Target, a DUF2190 family protein from Verrucomicrobiota: MSSFSNYLENALLDHVFGATAFTAPGTLYAALFTTSPADDDSGVEVTGGSYARVAITNNDTNFPAASGGAKSNGNAITFPTATADWGTVVAVGLYDASSGGNLIGWATITSQAVPSGVTASIAAGDLDITLD

Starting design, a 69-residue minibinder: RSKFRARTEFEYPLGGNESLYGINEEDMSVFALKKGDEVIEAWARDNDTGEERKVSKEEFEELVKLIRQ

Modelled complex:
Amino acid sequence: MSSFSNYLENALLDHVFGATAFTAPGTLYAALFTTSPADDDSGVEVTGGSYARVAITNNDTNFPAASGGAKSNGNAITFPTATADWGTVVAVGLYDASSGGNLIGWATITSQAVPSGVTASIAAGDLDITLD
Amino acid sequence: RSKFRARTEFEYPLGGNESLYGINEEDMSVFALKKGDEVIEAWARDNDTGEERKVSKEEFEELVKLIRQ
Repeated sequence: MSSFSNYLENALLDHVFGATAFTAPGTLYAALFTTSPADDDSGVEVTGGSYARVAITNNDTNFPAASGGAKSNGNAITFPTATADWGTVVAVGLYDASSGGNLIGWATITSQAVPSGVTASIAAGDLDITLD
Repeated sequence: RSKFRARTEFEYPLGGNESLYGINEEDMSVFALKKGDEVIEAWARDNDTGEERKVSKEEFEELVKLIRQ
């Protein structure tokens, strides 16, 4: 299960059809969840254990130009090594802020326990974003 | 239709210069017990059934490539 968020979908529709201004975030932030956020950002994000969202400068190096309605991450996204149990991670998402902010998009992932000592990552090319 | 898809990796140190590596995608996960950079043992899990099977180092590398296609 995955999608752009309700926020992004409405922002893009209003921007293209109705000419409402929309400014791309300067930085995107990758986040992990123990309960999926869904389109309305109603999930539960990981907390504690040195967890922090991963900042990704929003540029064409980190998100190379779209082709065929598809983009992917140009560089790896590596989360901090957990220093306490993060729980079972079931989803990943992107936000426009290091805390709070607007959910941009999300995907469920195969569930993965992340106890202390584990490093989770998404290699270059492994976060796929499509619109078709 | 809009989609996000992520393939996630993890590494868990086991001590003695050994670690557990894994890469997950929706249908399949592939794991390796490593000592340093060397794959000592590897296996694959069917994520629909939960069944696991041992795989060779060569098949592990091939499956990781398939996951990333």

The site runs along the target's strands from Thr119 to Asp132, with which the binder's first strand pairs backbone to backbone. Binder Phe4 rests against target Phe4, Leu94, Gly105, Trp106, Ala107 and Ile129. The binder's second strand meets the target at Thr110 and Gln112, and its helix reaches Asp126. All mutations are in the binder. Residues numbered above 69 are the target's, and the others are the binder's unless marked otherwise. Every structure and binding outcome here is predicted by computation, not measured.

The first candidate is Arg5Lys. Arg5, in the first strand, pairs with the backbone of Asp128 and forms a salt bridge with its side chain. Set against the starting design, the variant is predicted to be an equivalent binder, and Arg5 stays. Lysine keeps the pairing but loses the salt bridge, which suggests that this bridge contributes little.

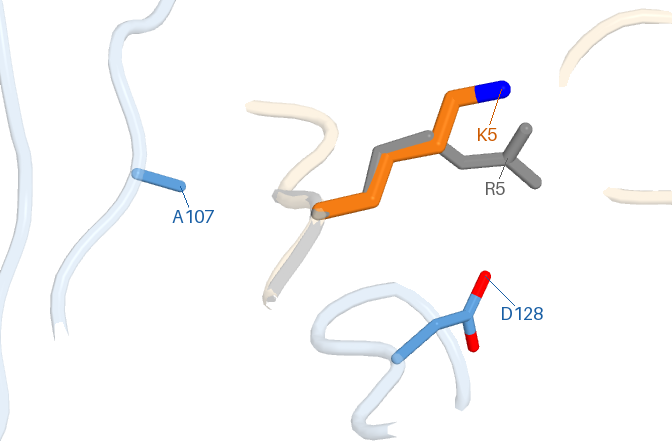
Arg5Lys, with the old side chain in gray, the new one in orange, and target Ala107 and Asp128 in blue. The close-ups each come from a single predicted structure, whose polar contacts are dashed; the discussion ignores those that don't recur across predictions.

Lys3Tyr changes a first-strand residue whose backbone pairs with Thr130. Next to the starting design, the variant is predicted to bind about equally well, and it is set aside. Tyrosine adds packing against Thr130, while binder Ser2 loses its hydrogen bond to target Ser3. These changes may be minor or may cancel.

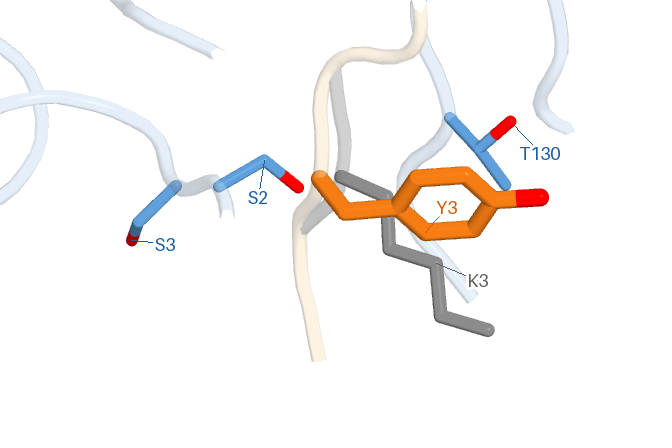
Lys3Tyr beside target Ser2, Ser3 and Thr130.

Lys3Glu + Glu11Asp + Arg68Thr alters strand residues paired with Thr130 and Thr119, along with the helix arginine that forms a salt bridge with Asp126. This set is predicted to underperform the starting design and is dropped. The backbone pairing survives and Thr68 still touches Asp126, but the salt bridges from positions 68 and 5 are gone. Removing positive charge near the target's aspartates is a plausible cause, though no single mutation can be blamed.

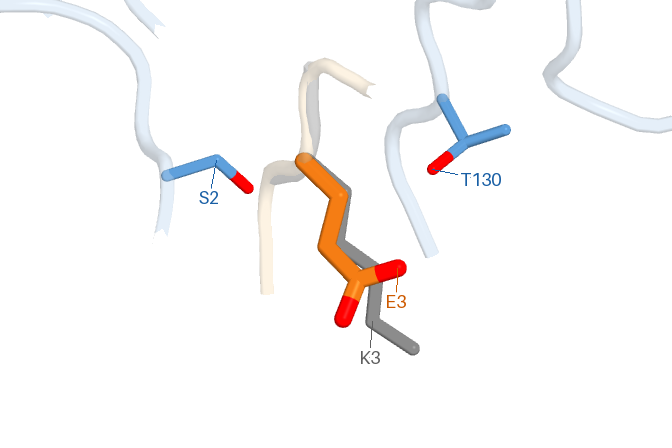
Lys3Glu beside target Ser2 and Thr130.

Asn47Ala shortens a loop residue that only grazes Thr110. Set against the starting design, the variant is predicted to be a far stronger binder, and it becomes the best design so far. Alanine also only grazes Thr110. Elsewhere, Ala6 gains packing against Val92, and Phe10 and Asn24 against Ile109, while binder Phe4 leaves Ala107, Thr8 leaves Ile109 and Arg5 loses its salt bridge. The binder may be seated differently, but the contacts at position 47 do not explain so large a gain.

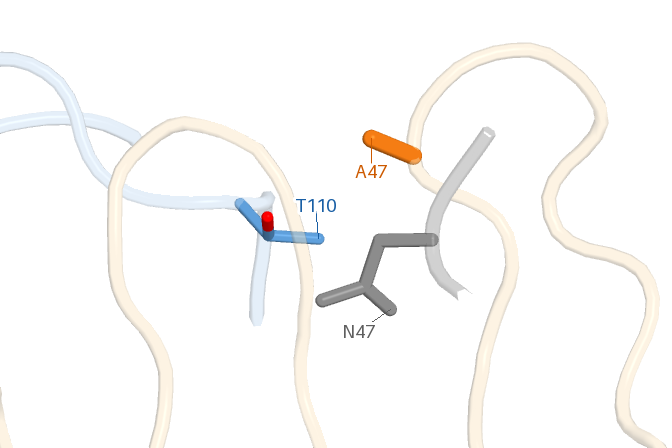
Asn47Ala beside target Thr110.

Thr8Ile changes a first-strand residue in marginal contact with Val92, Ile109, Ala120, Ser121 and Ile122. Next to the best design so far, the variant is predicted to bind better, and the mutation is carried forward with Asn47Ala. Isoleucine packs against Val92, Ile109 and Ile122. It keeps the branched shape that suits a strand while replacing the hydroxyl with a larger nonpolar group, which probably fits this hydrophobic patch better. Ala6 gives up its contact with Val92, and contacts around Thr110 rearrange.

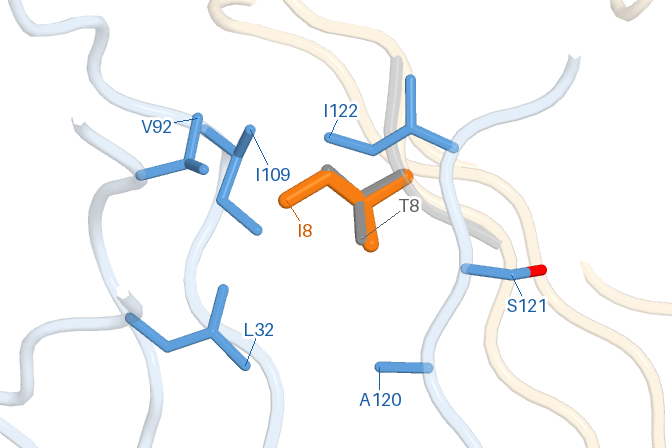
Thr8Ile among target Leu32, Val92, Ile109, Ala120, Ser121 and Ile122.

Glu25Asp shortens a second-strand residue that hydrogen bonds to Thr110 through its backbone. The candidate is predicted to match the best design so far, and Glu25 stays. Aspartate makes the same bonds, so side-chain length seems to matter little here.

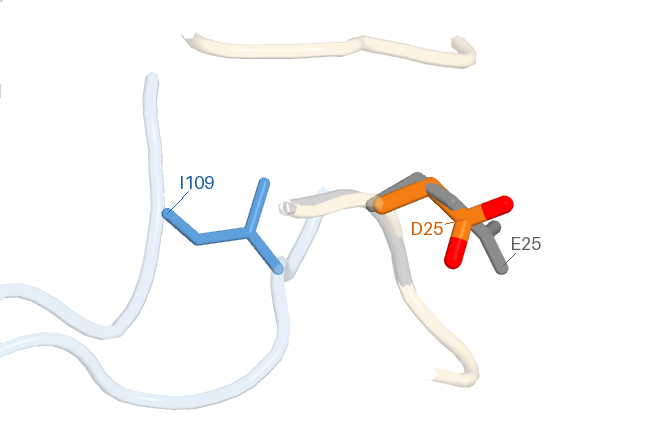
Glu25Asp beside target Ile109.

Ser2Pro replaces a serine that hydrogen bonds to target Ser3, target Glu9 and the backbone of target Phe4, a residue it also packs against. The variant is modelled as equivalent to the best design so far and is not kept. Proline loses those hydrogen bonds but lies against target Phe4 and Leu131. The added nonpolar contact may make up for the polar ones.

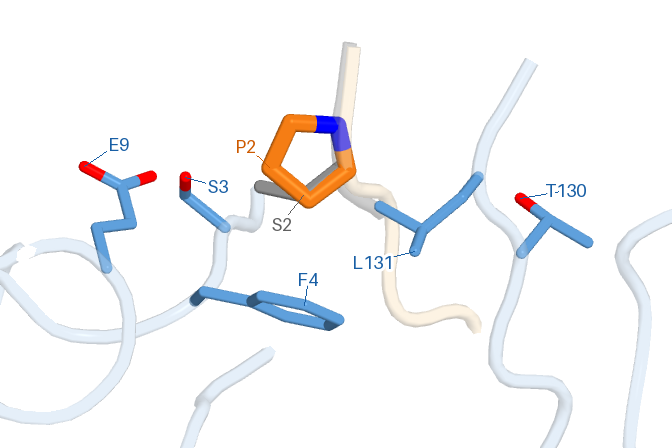
Ser2Pro among the target's Ser3, Phe4, Glu9, Thr130 and Leu131.

Glu11Ser removes a charge from a first-strand residue paired with Thr119. Next to the best design so far, the variant is expected to bind about equally well, and Glu11 stays. Serine preserves the backbone pairing, which appears to be this position's main contribution.

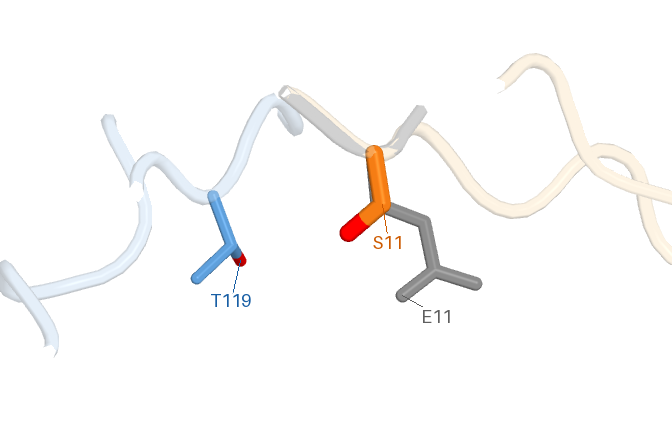
Glu11Ser beside target Thr119.

Arg7Ala + Glu25Gln + Arg68Asn spans the first two strands and the helix. Arg7 pairs with and packs against Asp126 and forms a salt bridge with Asp128, Glu25 bonds to Thr110 through its backbone, and Arg68 forms a salt bridge with Asp126. The set is predicted to underperform the best design so far and is dropped. The backbone pairings remain, but both salt bridges disappear and Asn68 hardly reaches Asp126. Losing the arginines is the likeliest cause, although the mutations are not separated.

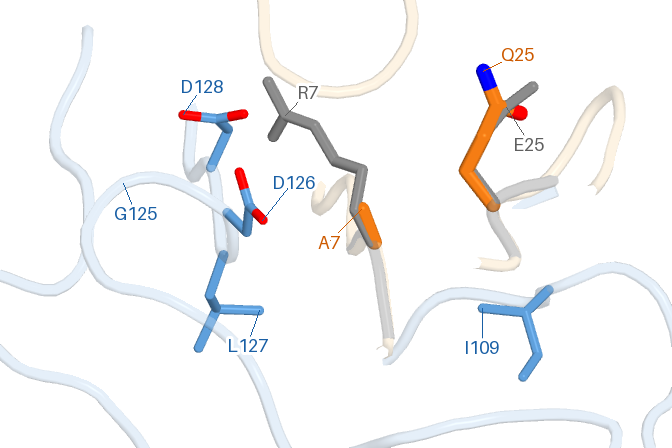
Arg7Ala and Glu25Gln with target Ile109, Gly125, Asp126, Leu127 and Asp128.

Asn24Arg lengthens a second-strand residue that packs against Ile109 and hydrogen bonds to Thr110 and Gln112. Set against the best design so far, the variant is predicted to be a weaker binder, so Asn24 stays. Arginine lies along Ile109 through Gln112 and bonds to Gln112 and the backbone of Ser111. However, this position's bonds to Thr110 are lost, as is the bond from Arg45 to Ser111. The compact asparagine may fit the loop more precisely, despite touching less of it.

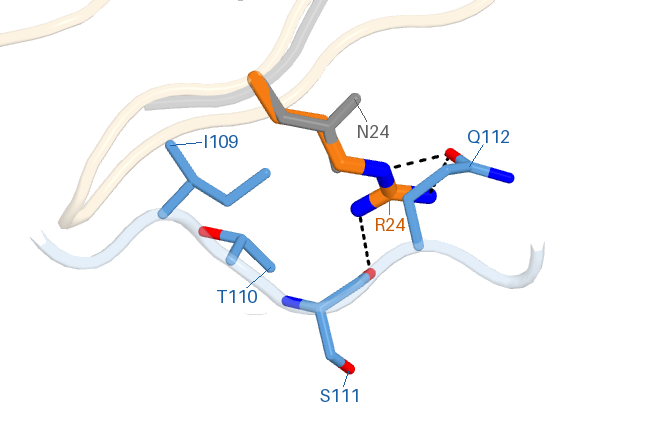
Asn24Arg beside target Ile109, Thr110, Ser111 and Gln112.

Arg68Tyr changes only the helix residue that packs against Asp126 and forms a salt bridge with it. Next to the best design so far, the variant is predicted to bind worse and is dropped. Tyrosine keeps the packing and makes a hydrogen bond to Asp126, and Arg7 gains a salt bridge there, but apparently neither replaces the charge at position 68. That reading also fits the candidates carrying Thr68 and Asn68.

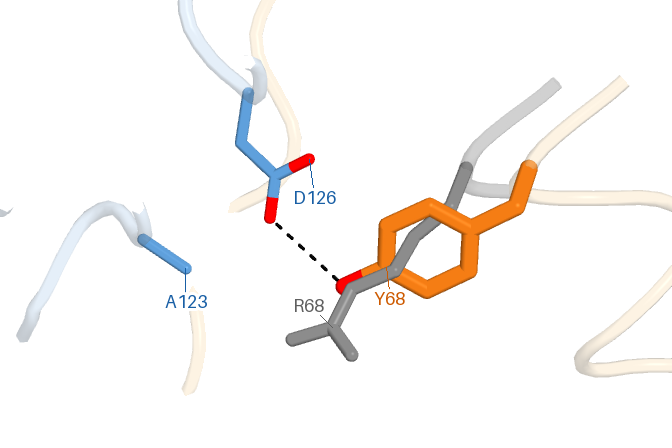
Arg68Tyr beside target Ala123 and Asp126.

In Lys3Arg + Tyr12Leu + Arg45Phe, the old Lys3 pairs with Thr130, Tyr12 rests on Gly117 and Val118, and Arg45, in the fourth strand, hydrogen bonds to the backbone of Ser111. The set is predicted to outperform the best design so far, and all three mutations are carried forward. Arg3 and Leu12 keep their predecessors' contacts, while Phe45 trades the hydrogen bond for packing against Thr110. Glu26 and Ser29 also gain contacts with Thr110, though Asn24 loses a bond to it. A closer fit around this threonine may explain the gain, but no mutation can be credited alone.

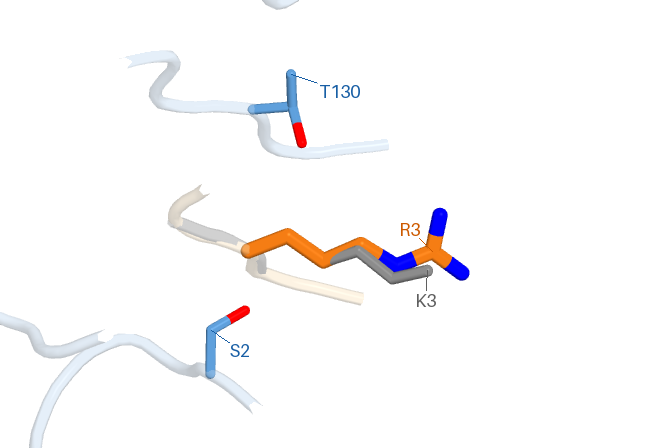
Lys3Arg beside target Ser2 and Thr130.

Arg3Phe + Phe4Gln + Arg5Leu rewrites a stretch of the first strand. Arg3 and Arg5 pair with Thr130 and Asp128, and the ring between them contacts target Phe4, Leu94, Gly105, Trp106 and Ile129. Set against the best design so far, the variant is modelled as a weaker binder and is dropped. The pairing holds and Phe3 adds packing against Thr130. Gln4 touches Gly105 and Ile129 and bonds to the backbone of Trp106, but no longer reaches target Phe4 or Leu94. A polar side chain in this hydrophobic pocket is the probable cost, though its neighbors may contribute.

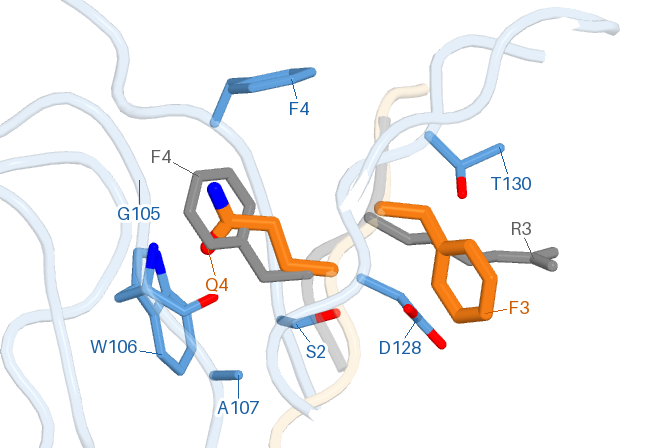
Phe4Gln and Arg3Phe with the target's Ser2, Phe4, Gly105, Trp106, Ala107, Asp128 and Thr130.

Phe4Lys replaces that same pocket residue on its own. Next to the best design so far, the variant is predicted to bind worse, and the phenylalanine stays. Lysine makes none of the pocket contacts and only brushes Asp128. Arg1 also loses its pairing with Asp132, and binder Ser2 its bonds to the target's Ser3 and Phe4. Burying a charge is costly, and the ring probably helps hold this end of the strand in place.

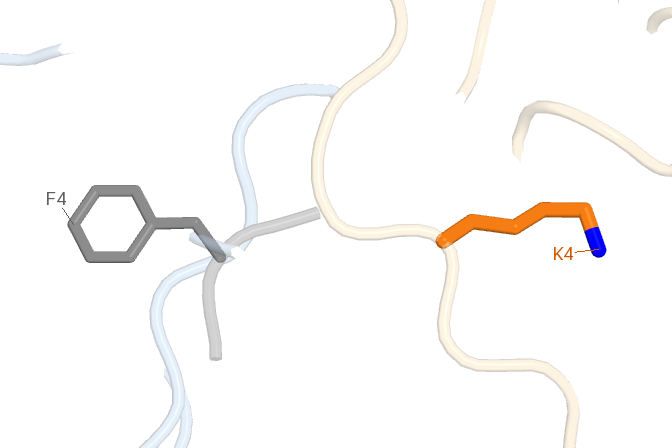
Phe4Lys, with the old binder laid onto the new pose and no target residue close enough to draw.

Asp27Glu lengthens a loop residue at the fringe of Thr110. The candidate is predicted to match the best design so far, and Asp27 stays. Glutamate carries the same charge and remains just as peripheral, which likely explains the lack of effect.

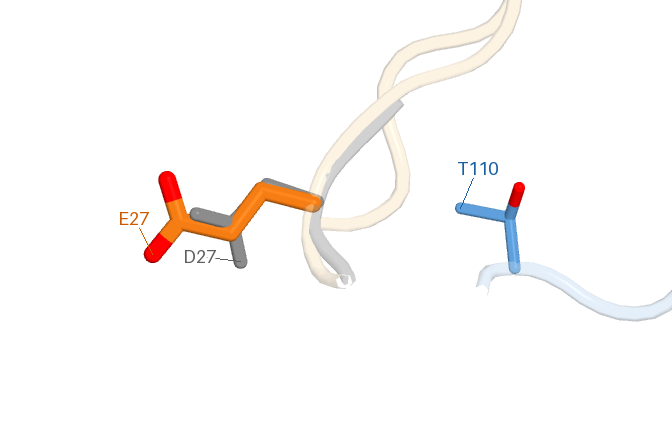
Asp27Glu beside target Thr110.

In Ile8Val + Glu9Ile + Phe45Leu, the old Ile8 contacts Val92, Ile109 and Ile122, binder Glu9 pairs with Ser121 near the like-charged Asp126, and Phe45 rests on Thr110. Set against the best design so far, the variant is predicted to be an equivalent binder and is not kept. Val8 retains Ile109 and Ile122 but loses Val92, Ile9 keeps the pairing without the charge, and Leu45 still meets Thr110. Relief of repulsion may offset lost packing, or each change may simply be tolerated.

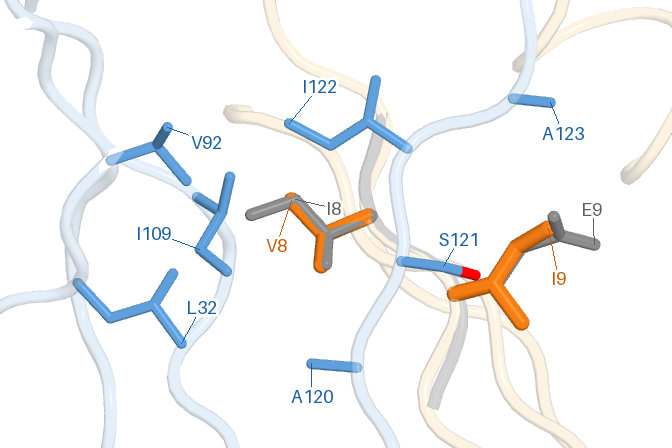
Ile8Val and Glu9Ile among target Leu32, Val92, Ile109 and Ala120 through Ala123.

The best design overall carries Lys3Arg + Thr8Ile + Tyr12Leu + Arg45Phe + Asn47Ala. It is predicted to bind far better than the starting design, and its interface is modelled with confidence.

Final sequence: RSRFRARIEFELPLGGNESLYGINEEDMSVFALKKGDEVIEAWAFDADTGEERKVSKEEFEELVKLIRQ

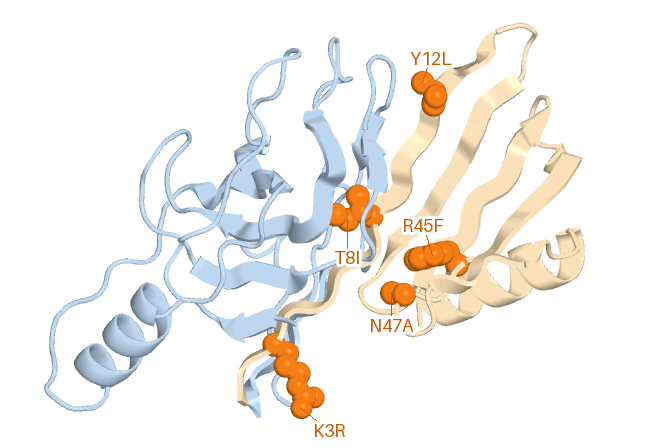
The final complex, with the target in pale blue, the binder in pale orange, and side chains that differ from the start as orange spheres.

The predictions favor a binder whose first strand pairs with the target between Thr119 and Asp132 and supplies nonpolar side chains: phenylalanine at position 4 for the pocket around Leu94, Trp106 and Ile129, and a branched hydrophobic residue at position 8 for Ile109 and Ile122. Phe10 and Leu12 continue this packing toward Val118. The acidic Asp126 and Asp128 favor arginine at position 68 and, less certainly, at position 7. Around Thr110, the preferred arrangement has a compact asparagine at 24, alanine rather than asparagine at 47, and possibly a nonpolar residue at 45.

Positions 2, 5, 11, 25 and 27 tolerate the single mutations tried, and position 3 tolerates tyrosine. The predictions argue against polar or charged residues at position 4, arginine at position 24, and removing the positive charge that faces Asp126.